Q: What is the target?

A: A bacterial DUF885 domain-containing protein, possibly just one domain of it.

Q: And the site, given these sequences?

Target: MIDEGFGGAAPNAKPSEDEIQRAAKYRMVQAQAAMLRLCRLCVSIKMHTQGMSVEDATKFFQENCFMEEKPARAEAMRGTFDLAYGNYSLGKLEILKLRADYQAQEGDKFSLKKFHDELLNHGMLPIRLLREVMLKDKAKWDEVL

Starting 77-residue minibinder: MSEYERLLAGFRERLRRPVEDLERDGIPESLVALVANEAARVAELFEDAIRGMMPESRREPLREFRRFIEALARYNQ

Computed backbone of the complex, before any changes:
Amino acid sequence: MIDEGFGGAAPNAKPSEDEIQRAAKYRMVQAQAAMLRLCRLCVSIKMHTQGMSVEDATKFFQENCFMEEKPARAEAMRGTFDLAYGNYSLGKLEILKLRADYQAQEGDKFSLKKFHDELLNHGMLPIRLLREVMLKDKAKWDEVL
Amino acid sequence: MSEYERLLAGFRERLRRPVEDLERDGIPESLVALVANEAARVAELFEDAIRGMMPESRREPLREFRRFIEALARYNQ
């Protein structure tokens, strides 16, 4: 939010009480959005490494991110498939894990160029599906992190 | 003032719990560190918001909350 005052604050050196409250509310909204991103990160990790159910993830969002049941369930269901769901850093770790497993699979045939070409050829797939199309060993398909 | 202390304690618990749960469950340290780093960022945003609403004379609880933020950030080593 660019406007420091809601409704056009007076141009003096000291902010009004109303302007102070609005700035604090804006920062709280930012913190709440960041809390949602944290919840997504946690749920992504728990679902993909520990088998957290959609039902338990729904409760996680309700309890830790103050969401009502319907939006919490939508978040939980999205966490099962969305590659970029959690945050940029998690997506990077998922790609690095896929790269490591692909490199182990290809051995001397591995090249970074080939890996990136294969990744791009499949487009925007959930990481679980990317692993299924790029890795031959089924035991590796669920080890997304 | 006790309202602010209660809010900070609640935020601390909600931010600490996911880190401790993952750590306890044997999740790789790099993933625990990722969660702890994100939790520290969230904690900083909450601190900043609360600081803006809290009278200067009553900001001592923020020192304890800052130490909590620093503890979370140590996972990102």

A: It is mostly helical, with a hydrophobic stretch including target M28, A31, M35, L38, L41 and I45, bordered by polar residues such as R27, R37 and Q50. All structures and binding outcomes here are computed by structure prediction, not measured.

Q: In which direction do the binder changes L34->N and F46->K push binding?

A: Sharply downward, by prediction, with no reliable pose. In the parent sequence, the best design so far, L34 meets target L41, S89 and L90, while F46 covers target M28, A31 and M35. An amide and a charge probably suit these largely greasy patches poorly.

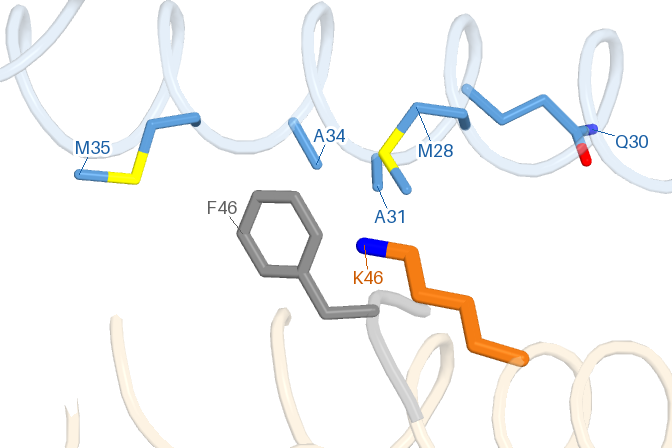
F46->K overlaid on the earlier pose near target M28, A31 and M35, with the old side chain gray, the new orange and target residues blue. Dashes in these pictures mark polar contacts in a single prediction; only those that persist from model to model count as bonds in the text.

Q: Weaker or stronger: the mutant with P18->E and V42->D?

A: Predicted far weaker, and its placement is uncertain. P18 touches target C42, and V42 nestles against target A34, M35 and L38. Burying carboxylates there would likely be costly.

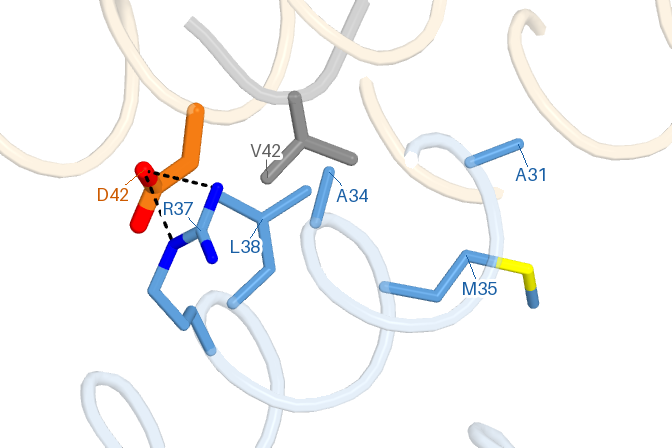
V42->D beside target A34, M35 and L38.

Q: Would you expect L15->F and P18->S to help the binder engage?

A: No, they should greatly hinder engagement, and no trustworthy pose emerges. Phenylalanine may crowd target M35, which L15 touches, while serine offers target C42 less nonpolar surface than proline.

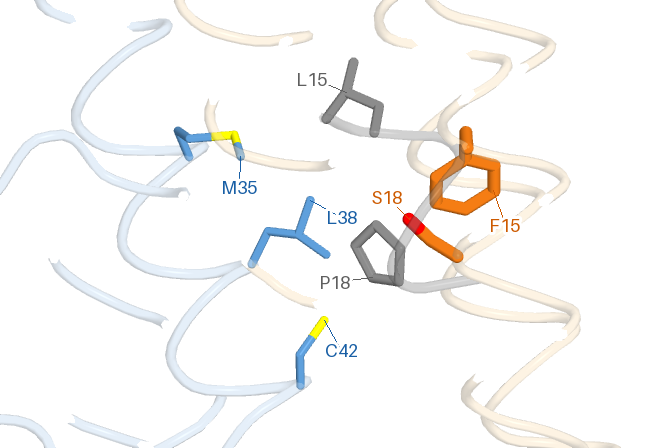
L15->F and P18->S overlaid on the earlier pose near target M35, L38 and C42.

Q: Are L31->M, V42->Q and D48->V likely to be harmful?

A: Yes, likely harmful, and the pose is unresolved. L31 leans on target I45 and L145, V42 occupies a nonpolar spot, and D48 forms a salt bridge with target R27. Valine cannot keep that bridge, but any of these changes could be responsible.

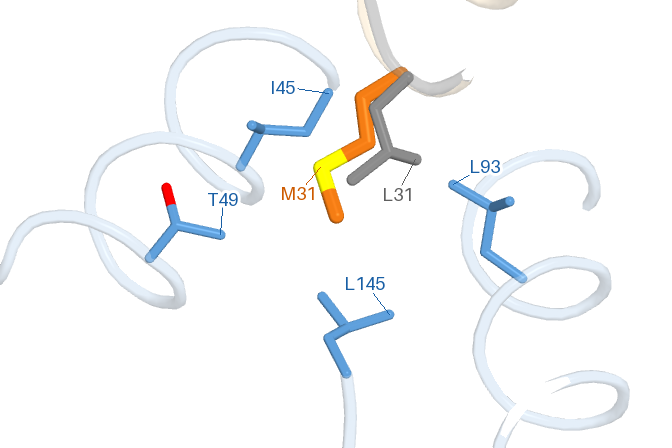
L31->M near target I45, L93 and L145.

Q: Do P18->L, L45->I and M53->L disrupt association?

A: No, predicted association is greatly promoted. The pose shifts, and L18 reaches target L38 and F60 instead of C42. Binder I45 adds target Q30 to A31, and L53 adds target R27 to A24. Better nonpolar filling is plausible, though no change is isolated. This mutant becomes the parent sequence.

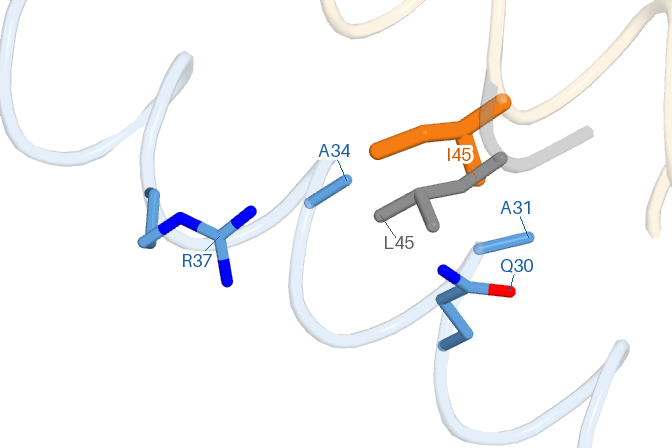
L45->I beside target Q30, A31 and A34.

Q: Is it true that L31->Q and E64->D would leave binding unaffected?

A: No, predicted binding drops steeply. L31 touches target I45, L93 and L145, whereas glutamine keeps only L93. Binder E64 merely grazes target M28, and aspartate makes no lasting contact, so the hydrophobic loss at 31 seems the likelier cause.

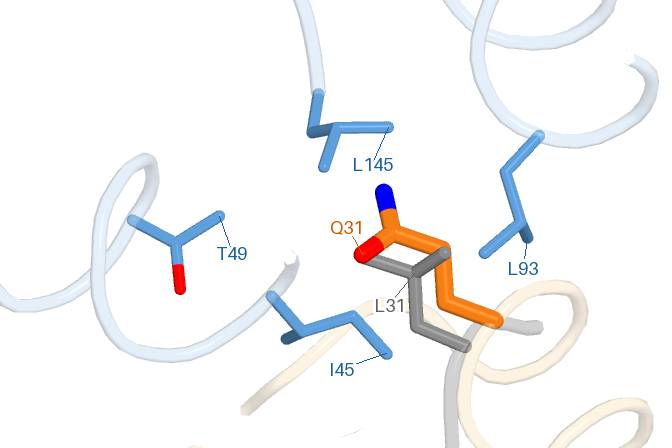
L31->Q near target I45, L93 and L145.

Q: Which way do F11->V, L18->F and L62->H push binding?

A: Nowhere much; the prediction stays put, and so does the parent sequence. In a shifted pose, F18 keeps target L38 and F60 and adds M35, C39, C42 and N64. Meanwhile, position 11 loses target M35 and position 62 loses target A24. Gains and losses may cancel.

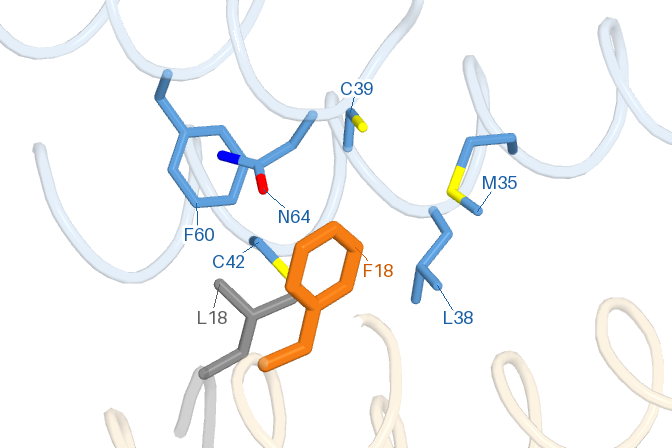
L18->F among target M35, L38, C39, C42, F60 and N64.

Q: Weaker or stronger with L31->W and V42->W?

A: Much weaker in the model, with no dependable pose. L31 fits against target I45, L93 and L145, and V42 against target A34 and L38. Tryptophan is hydrophobic but probably too bulky for one or both spaces.

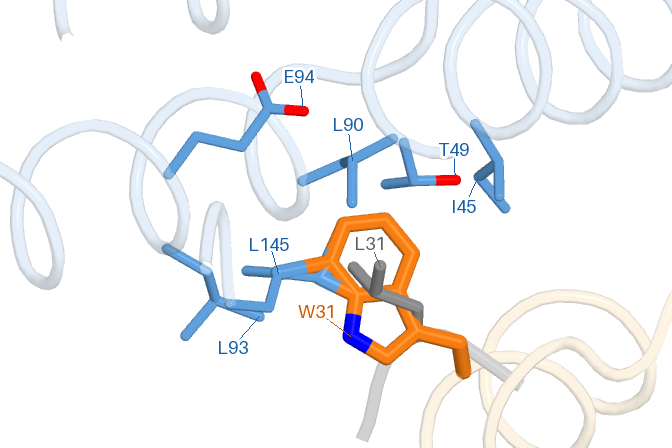
L31->W near target I45, L90, L93 and L145.

Q: Should I45->H, A49->Q and L53->D help engagement?

A: No, they should hinder it badly, and the binder's position is unclear. The original side chains lie along target A24, R27, Q30 and A31. That strip seems to prefer nonpolar partners, despite its arginine and glutamine.

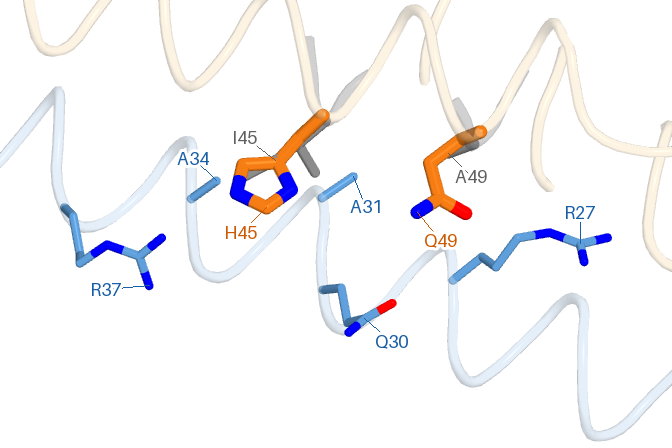
I45->H and A49->Q near target R27, Q30 and A31.

Q: Are V42->I, L53->M and L72->R likely to do harm?

A: Yes, likely severe harm. The pose moves: I42 adds target M35 to A34 and L38, while M53 trades target A24 and R27 for I20. Position 72 loses its faint contact with target N64 and F66. Binder E38 and A39 also leave target L38, perhaps because isoleucine props the helix away.

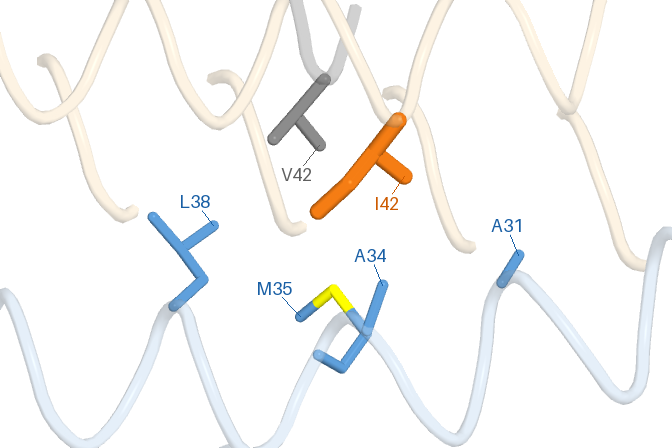
V42->I beside target A34, M35 and L38.

Q: Do L22->D and F46->Y disrupt association?

A: Yes, predicted association is heavily disrupted, with no convincing pose. L22 rests against target K46, and F46 against target A31 and M35. Aspartate could pair with lysine, but gives up leucine's nonpolar surface and favors helices less. This mutant cannot separate its effect from tyrosine's.

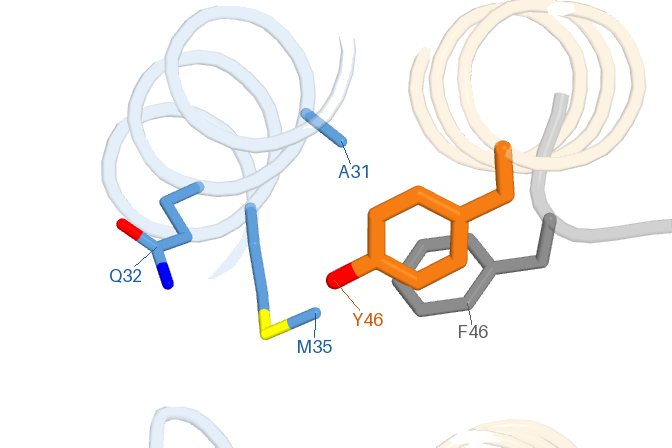
F46->Y near target A31, Q32 and M35.

Q: Would L18->T, E38->K and E64->Q leave binding unaffected?

A: No, modelled binding falls sharply, and the pose is uncertain. Binder E38 forms a salt bridge with target R37, which lysine would likely repel. Threonine also offers target L38 and F60 less than L18 does. Binder E64 is peripheral.

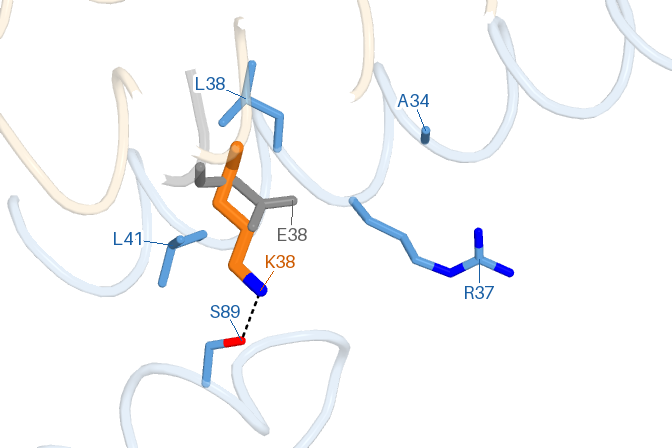
E38->K near target R37, L38 and L41.

Q: Where do I45->L and M54->F take binding?

A: Essentially nowhere, by prediction, so the parent sequence stands. The pose shifts, with L45 keeping target A31 but losing Q30. Neither residue at 54 holds a contact. Position 45 apparently accepts either isomer.

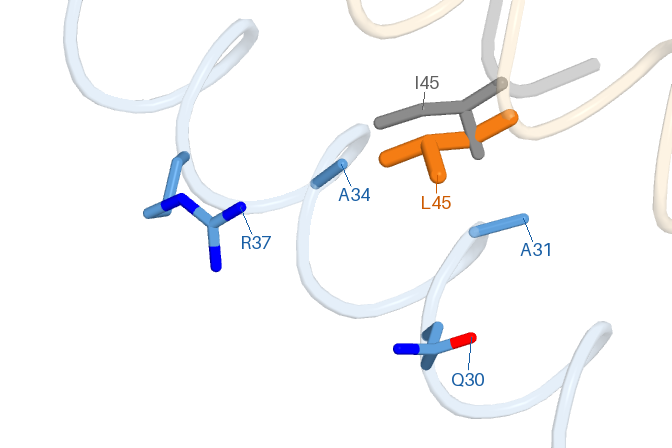
I45->L beside target Q30, A31 and A34.

Q: Weaker or stronger with L34->E, A39->I and F68->Y?

A: Expected to be far weaker, without a credible pose. L34 touches target L41 and L93, A39 touches target L38, and F68 touches target A31, Q32 and F66. Charge among leucines or crowding at 39 could explain it, and tyrosine's share is unknown.

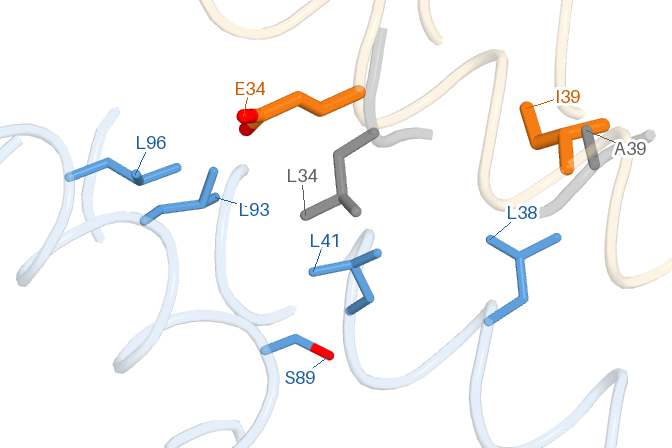
L34->E and A39->I near target L38, L41 and L93.

Q: Would you expect A49->I and Y75->I to help?

A: No, they should hinder engagement considerably. Binder I49 adds target M28 to R27, and I75 newly reaches target F66. Elsewhere, binder L31, P61 and F65 lose target L93, Q21 and A31, respectively. Extra bulk at 49 may disturb the fit, but the contacts do not settle it.

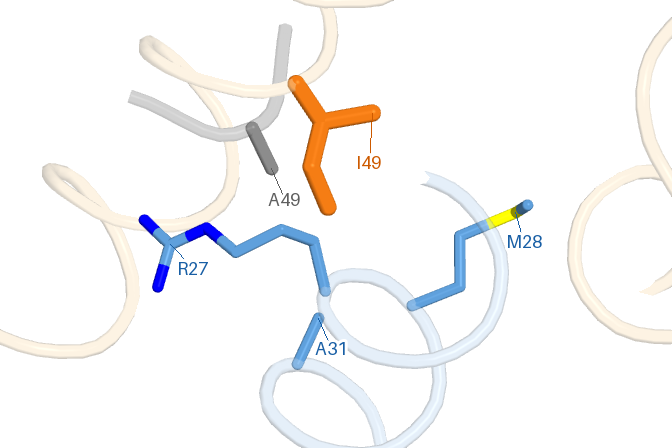
A49->I beside target R27, M28 and A31.

Q: Are F46->Y and S57->A likely to be harmful?

A: No, likely beneficial, and this mutant becomes the parent sequence. The pose shifts, moving the ring at 46 from target A31 and M35 to M28. Binder G52 gains a backbone hydrogen bond to target Q21, while R59 loses its salt bridge to target E17. Position 57 has no steady contact either way, though alanine may stabilize its helix. Neither change can take sole credit, but tyrosine's tolerance here casts suspicion on the earlier L22->D.

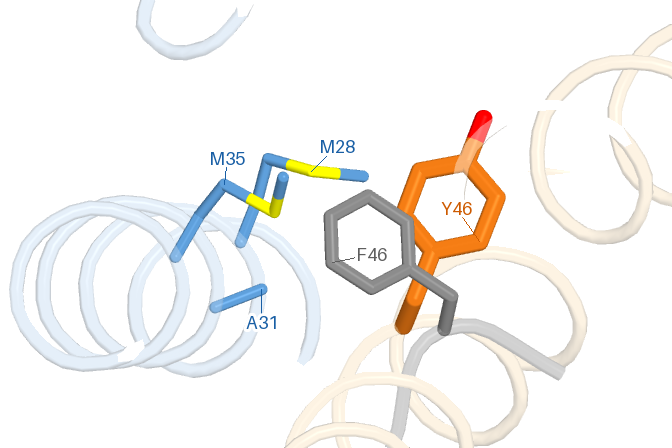
F46->Y near target M28, A31 and M35.

Q: Do L22->A, L34->I and A39->L disrupt association?

A: Yes, severely in the prediction, leaving no reliable pose. L22 contacts target K46, L34 sits among target L41, S89, L90 and L93, and A39 faces target L38. All the replacements are nonpolar, suggesting that size and shape matter too.

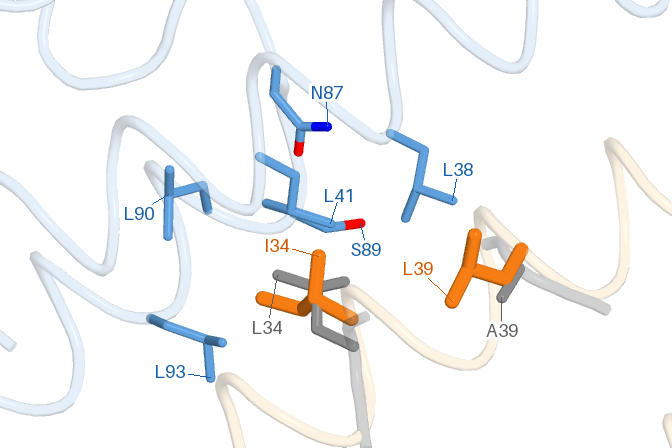
L34->I and A39->L overlaid on the earlier pose near target L38, L41, L90 and L93.

Q: Which design comes out best?

A: The one carrying P18->L, L45->I, M53->L, F46->Y and S57->A, predicted to bind far better than the start, with a confidently modelled interface.

Final binder: MSEYERLLAGFRERLRRLVEDLERDGIPESLVALVANEAARVAEIYEDAIRGLMPEARREPLREFRRFIEALARYNQ

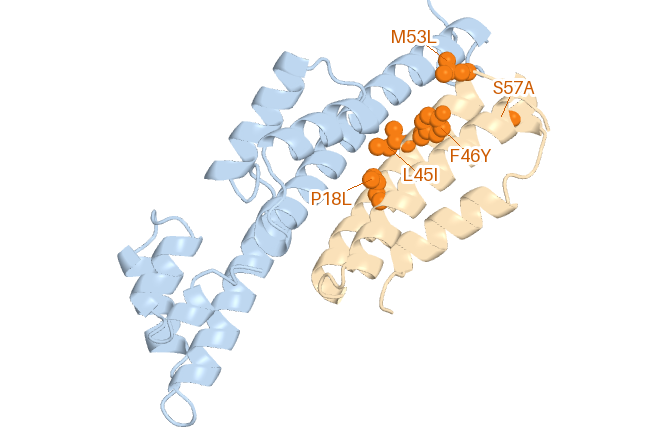
The final complex, with the target pale blue, the binder pale orange and side chains differing from the start as orange spheres.

Q: What does this target want from a binder?

A: The predictions favor closely fitted nonpolar side chains on the binder's first two helices, although grouped changes leave individual preferences tentative. The first helix offers F11 and L15 to target M35, leucine or perhaps phenylalanine at 18 to target L38 and F60, and L22 to target K46. The second needs L31 and L34 for the patch around target L41, I45 and L93, with compact A39 and V42 against target L38. Toward target A24 through A31, it favors isoleucine or leucine at 45, an aromatic ring at 46, small A49 and L53.

The favored polar pairings are binder E38 with target R37, D25 with target Q50, and R14 with target E63 and N64. The predictions argue against charged or strongly polar replacements in the hydrophobic stretch, a positive charge at 38, and extra bulk at 31, 39, 42 or 49.